Interviewer: The target is an archaeal protein containing a TrmB transcription regulator N-terminal domain.

Target sequence: MVSMEQVENDMARELMVSMDVIKVYMLLIRKGMLNAREIADELKIDISKVNDALSNLLRDGACIEINGRYEALNPRFAVTNMYRMLCLRMNREVKRNERIDGIASILEKVYDDARR

Starting nanobody, numbered sequentially: QVQLQESGGGLVQAGGSLRLSCTASGRTFSTLGMGWFRQAPGKDREFVAAIDWDGHSADNAGSVKGRFTISRDNAKNTVYLQMNSLKPEDTAVYYCAAVENFVAPRAEFYDYWGQGTQVTVSS

This is the structural model for those sequences.
Amino acid sequence: MVSMEQVENDMARELMVSMDVIKVYMLLIRKGMLNAREIADELKIDISKVNDALSNLLRDGACIEINGRYEALNPRFAVTNMYRMLCLRMNREVKRNERIDGIASILEKVYDDARR
Amino acid sequence: QVQLQESGGGLVQAGGSLRLSCTASGRTFSTLGMGWFRQAPGKDREFVAAIDWDGHSADNAGSVKGRFTISRDNAKNTVYLQMNSLKPEDTAVYYCAAVENFVAPRAEFYDYWGQGTQVTVSS
């Protein structure tokens, strides 16, 4: 059985992003739409780090901004988008990756449960 | 610039099936995330299904899961929506949509839209 901490660490490693990016994304899939200050307050990190993480997530198509608030995309799409953007930046062929697919599936359940 | 053209709409009895097609031109199809949306009279446009550029990730709105299947044929620059077990509440104009390098179950994410094709399901 794989812990959520392990999944988050694997996600950061496989997508080559900071844990701040992962923490912001995970908060958004659990809590829904939030603004940057709400995110900073919840995670207890500097708003500058939150803005950097949001910039990465927006760039990679993992979240969207609506009127100063941010909403995570479903992990089935968000994790896939982040991986594809990484492959493009690294000039790698975009191929199916079982580890990425597994992460997306686990996080989709968290996302779906939060929207219940 | 991407131009999208839907086809395959029409009148069908409840319980029947239809296959919608959407052909893209103007840019490399294999970089496009594709989606289907629909709008019934007097209602907001709603998400139906979306598929990433190589078909590995696809999802459907809960109201059509198990009945509708999105697929794509990149050699023909075409995305499909197979609609089975149709119900009168599926009656709507169906729109094809596209966006570069992303895919989402939300209309505001898509940059390119087709003109729509009418699907009418009679009881």

Designer: Every structure and effect on binding here is a computational prediction, not a measurement.

Interviewer: How does G to A at position 33, in the binder's CDR1, affect the bound state?

Designer: It is predicted to be stabilised, so this design becomes the baseline. Neither residue keeps a steady contact with the target. Alanine restricts the backbone more than glycine, which may steady the loop.

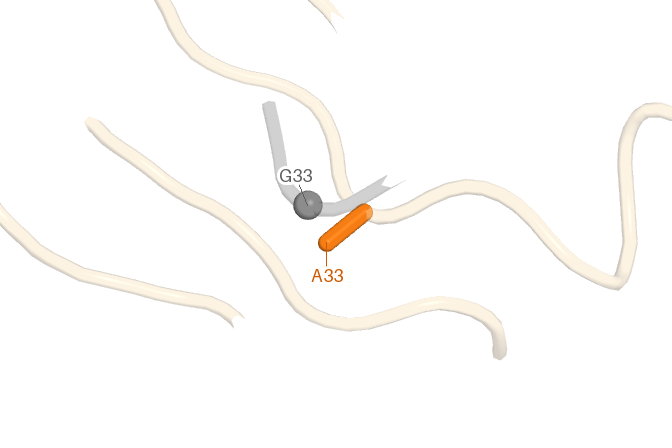
G to A at position 33, with no target residue close enough to draw; close-ups show old side chains gray, new ones orange and target residues blue. These views use one predicted model apiece and draw its polar contacts as dashes; the text counts only contacts that most of the models share.

Interviewer: Do H to G at position 56 in CDR2 and N to K at position 101 in CDR3 leave binding intact?

Designer: Yes, predicted binding improves, and both carry forward. H56 lay against the target's R96 and hydrogen-bonded to its D101, whereas glycine only grazes R76 and R96. K101 brushes the target's R84, as asparagine did, and also M85. The binder's D52 and D54 gain salt bridges to R96, which may help, but I can't credit either swap alone.

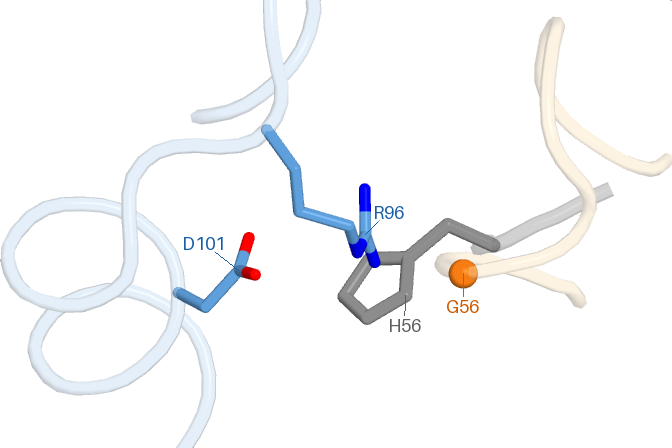
H to G at position 56, with target R96 and D101.

Interviewer: Is L to Y at position 32, in CDR1, tolerated without loss of affinity?

Designer: Yes, predicted affinity even rises, and the baseline takes the tyrosine. Neither side chain steadily touches the target. The binder's W53 loses contact with target T80, and its E100 loses a backbone hydrogen bond to R84, so the contacts don't explain the gain.

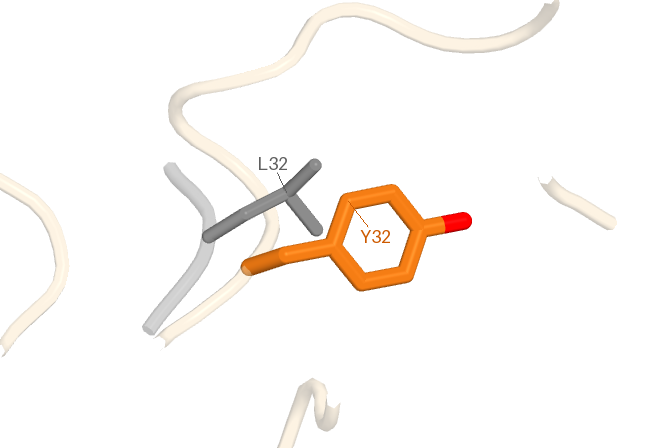
L to Y at position 32, with no target residue close enough to draw.

Interviewer: What does K to L at position 101 do to the bound state?

Designer: It is strongly destabilised in the prediction, so lysine stays. K101 only grazed the target's R84, yet with leucine the binder can't be placed reliably. A flexible, charged side chain may suit this partly contacting position better than a branched, greasy one.

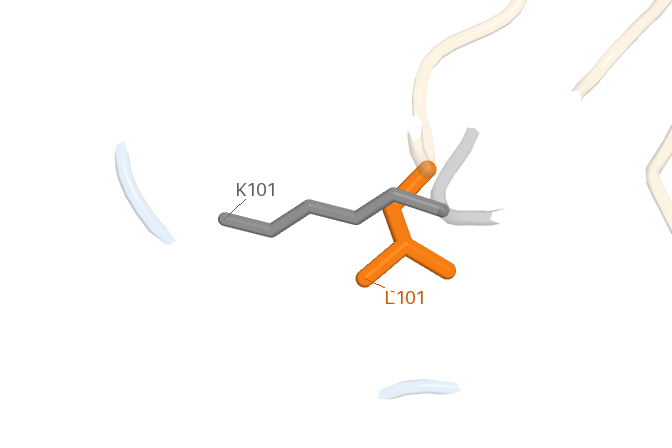
K to L at position 101, with no target residue close enough to draw.

Interviewer: Does binding survive V to Y at position 103 with P to V at position 105, both in CDR3?

Designer: No, predicted binding is badly impaired. Both original residues rest against the target's F77, and V103's backbone hydrogen-bonds to N81. The new design has no dependable bound arrangement. Tyrosine may be too bulky, or losing proline may loosen the loop.

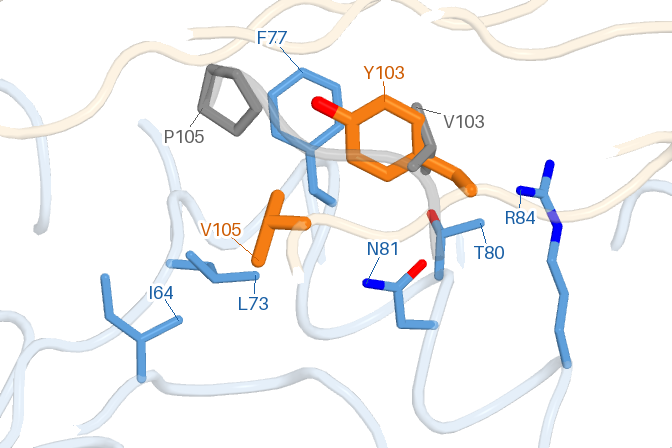
V to Y at position 103 and P to V at position 105, with target I64, L73, F77, T80, N81 and R84.

Interviewer: Is affinity retained with D to E at position 59, in CDR2, plus V to I at position 103?

Designer: No, the predicted loss is large. Both positions still touch the target's F77, the backbone bond to N81 persists, and position 59 remains near the like-charged E108. Each side chain grows by one carbon, which might strain a close fit, but the contacts reveal no cause.

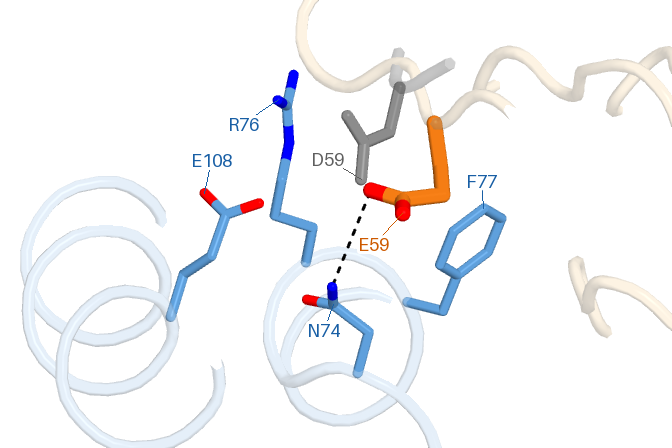
D to E at position 59, with target N74, R76, F77 and E108.

Interviewer: How would you characterise the bound state after V to A at position 99, in CDR3?

Designer: It is modelled as more stable, and alanine joins the baseline. Neither residue has a lasting target contact. Perhaps a smaller side chain at the loop's base lets CDR3 settle more comfortably.

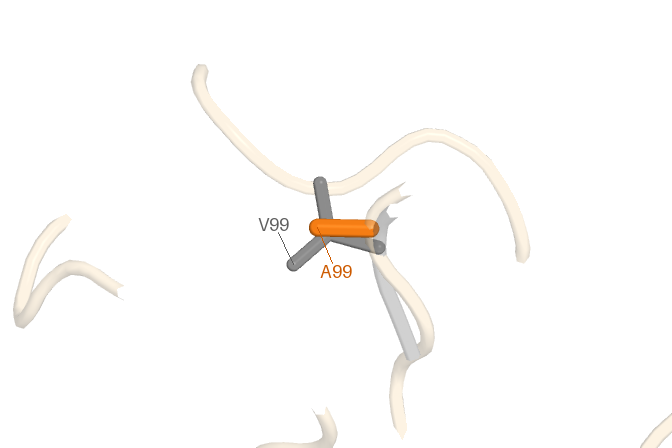
V to A at position 99, with no target residue close enough to draw.

Interviewer: Does A to P at position 104 leave binding intact?

Designer: No, it is predicted to impair binding severely. This CDR3 alanine lightly touches the target's L73 and F77, and with proline no convincing complex emerges. Proline constrains the backbone and removes its amide hydrogen, which could distort the stretch facing F77.

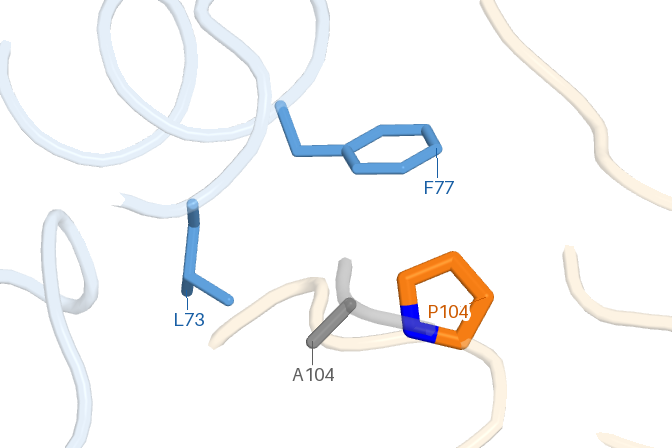
A to P at position 104, with target L73 and F77.

Interviewer: Is A to P at position 58, in CDR2, tolerated?

Designer: No, predicted affinity falls. Alanine's faint contacts with the target's R76 and F77 disappear. The binder's D59 gains contact with R76 but loses its hydrogen bond to N74, and S57 no longer nestles against T80. Proline seems to displace its neighbours.

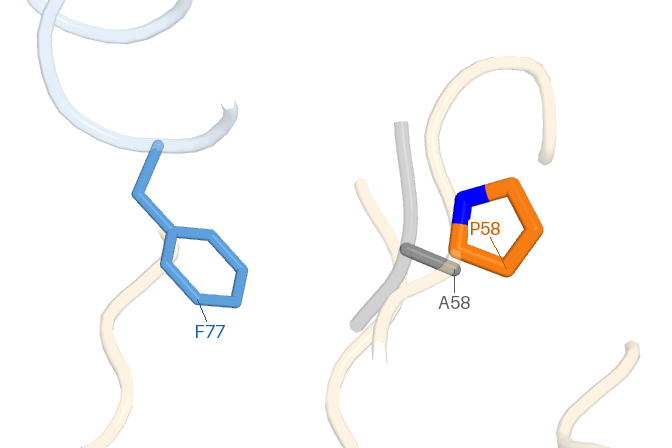
A to P at position 58, with target F77.

Interviewer: What is the impact of G to E at position 56 on the bound state?

Designer: It is computed to be destabilised. Glycine only brushed the target's R96, while glutamate forms a salt bridge with it, so the contacts alone don't explain the loss. With the binder's D52 and D54 nearby, another acid may crowd too much negative charge together.

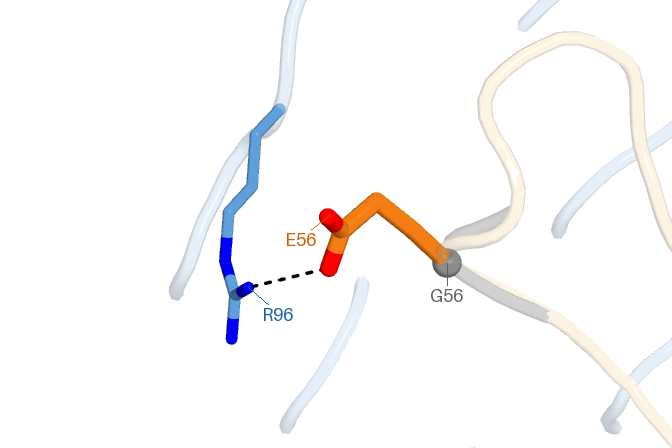
G to E at position 56, with target R96.

Interviewer: And does G to H at position 56 preserve binding?

Designer: Yes, predicted binding is essentially untouched, and the baseline keeps glycine. The restored histidine lies against the target's R96 and D101 and hydrogen-bonds to both, for no net benefit. That hints that the earlier paired gain owed more to K101, though the baseline has since changed.

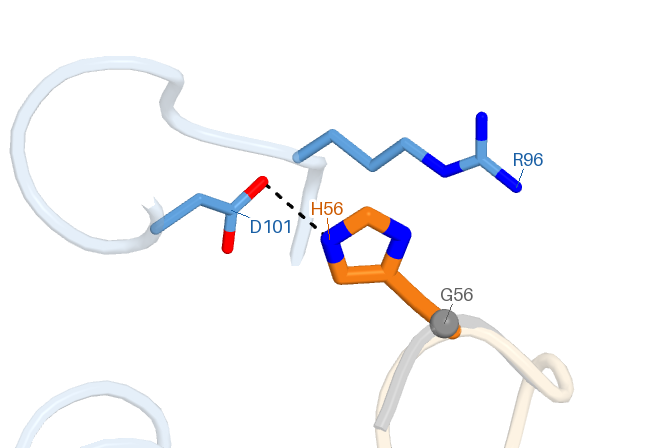
G to H at position 56, with target R96 and D101.

Interviewer: Are K to L at position 101 and V to I at position 103 tolerated together?

Designer: No, affinity is expected to drop. K101 now sits against the target's M85, while leucine merely skims R84 and M85. Isoleucine keeps valine's contacts and adds T80, but the binder's S57 loses its packing with T80, and R106 loses the target's I64. Either swap could be responsible.

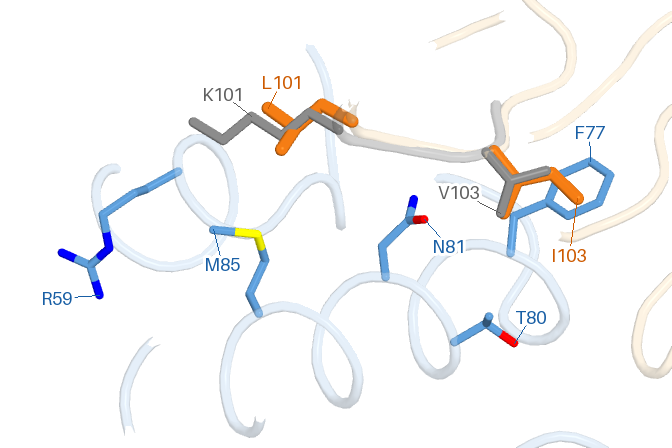
K to L at position 101 and V to I at position 103, with target R59, F77, T80, N81 and M85.

Interviewer: How does the bound state respond to V to L at position 103 alone?

Designer: It is destabilised in the prediction. Leucine retains the contact with target F77 and the backbone bond to N81, and also reaches T80. However, the binder's S57 stops fitting against R76 and T80. I infer that extra bulk here nudges CDR2 away, consistent with the losses in every design that enlarges V103.

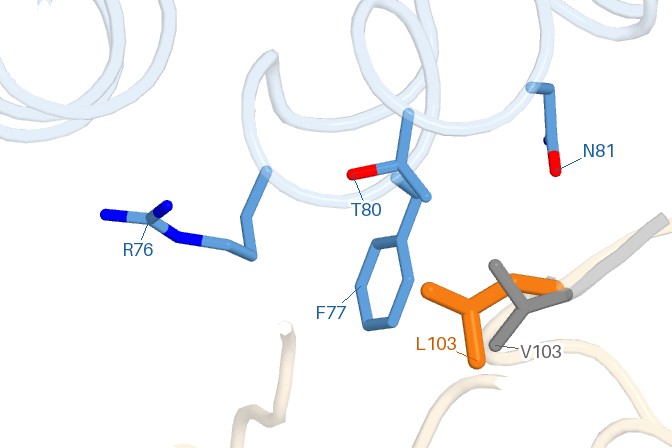
V to L at position 103, with target R76, F77, T80 and N81.

Interviewer: Does W to R at position 53, in CDR2, leave binding intact?

Designer: No, predicted binding weakens. Tryptophan lies against the target's T80 and R84. Arginine keeps only R84 and brings a positive charge beside it. A neutral aromatic face probably suits that arginine better than a like charge does.

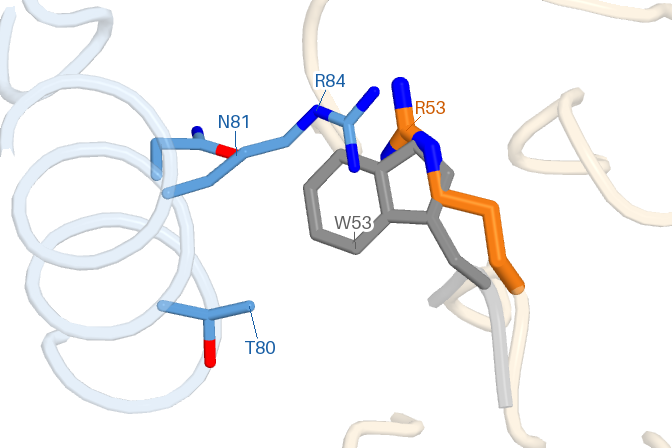
W to R at position 53, with target T80, N81 and R84.

Interviewer: Is S to A at position 57, in CDR2, tolerated without loss of affinity?

Designer: Yes, predicted affinity is about unchanged, and serine stays. Alanine gives up the hydrogen bond to the target's T80 but still fits against R76 and T80, so the hydroxyl appears dispensable.

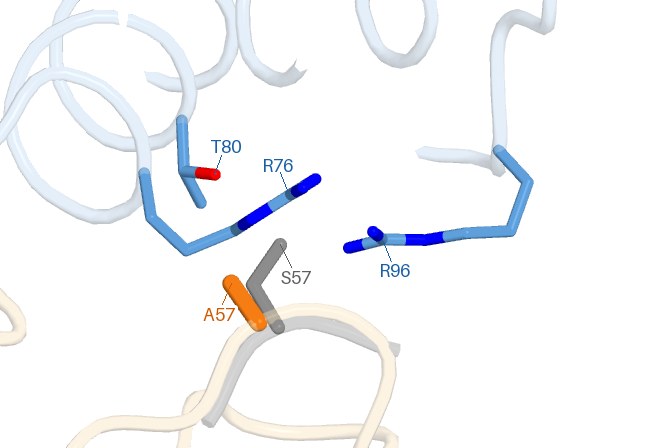
S to A at position 57, with target R76, T80 and R96.

Interviewer: What about the bound state with S to G at position 57?

Designer: It is predicted to be less stable. Glycine loses the target's T80 and only grazes R76 and R96. Since alanine suffices, the position seems to need a small side chain to fill the space or steady the backbone.

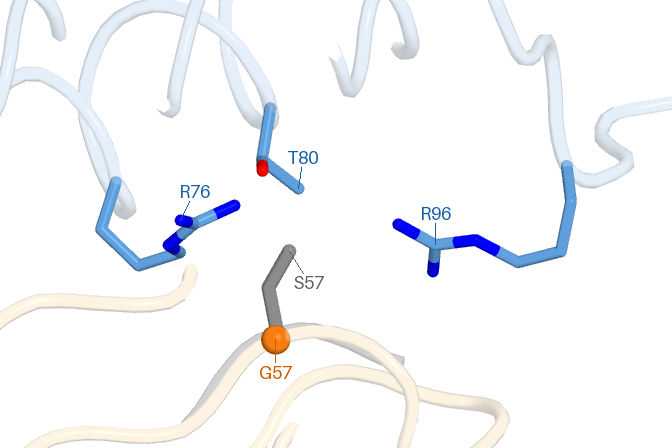
S to G at position 57, with target R76, T80 and R96.

Interviewer: Which design comes out best overall?

Designer: The one carrying L to Y at position 32, G to A at 33, H to G at 56, V to A at 99 and N to K at 101. Its predicted binding is far better than the start's, with a confidently modelled interface.

Final sequence: QVQLQESGGGLVQAGGSLRLSCTASGRTFSTYAMGWFRQAPGKDREFVAAIDWDGGSADNAGSVKGRFTISRDNAKNTVYLQMNSLKPEDTAVYYCAAAEKFVAPRAEFYDYWGQGTQVTVSS

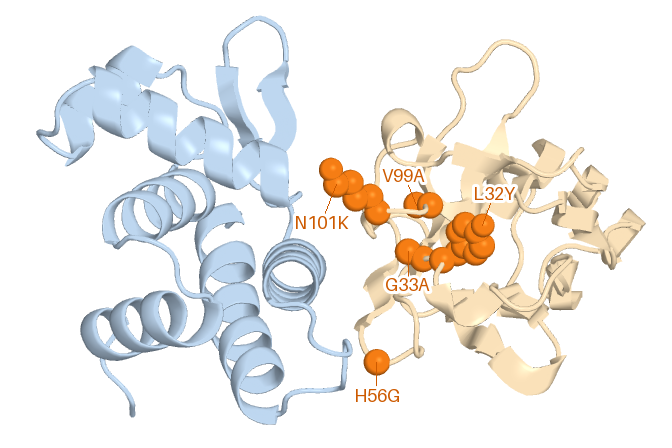
The final complex, with the target pale blue, the binder pale orange and side chains differing from the start as orange spheres.

Interviewer: What does this target want from a binder?

Designer: The predictions favor a close, largely hydrophobic fit around the target's helical F77, supplied by the binder's F47, A50, V103 and P105, with D59 alongside, hydrogen-bonding to N74. Position 103 does best as valine, its backbone bonded to N81. The binder's F102 covers the target's D60, G61, N81 and M85, while R106 and F109 meet I64, though those three are never varied.

In CDR2, the modelled interface favors aromatic W53 against the target's T80 and R84, acidic D52 and D54 paired with R96, and serine or alanine at 57. Position 56 accepts glycine or histidine. Lysine suits 101, beside target M85, and away from direct contact the predictions prefer Y32, A33 and A99.

They argue against extra bulk at 103, leucine at 101, proline at 58 or 104, arginine at 53, glutamate at 56 and glycine at 57.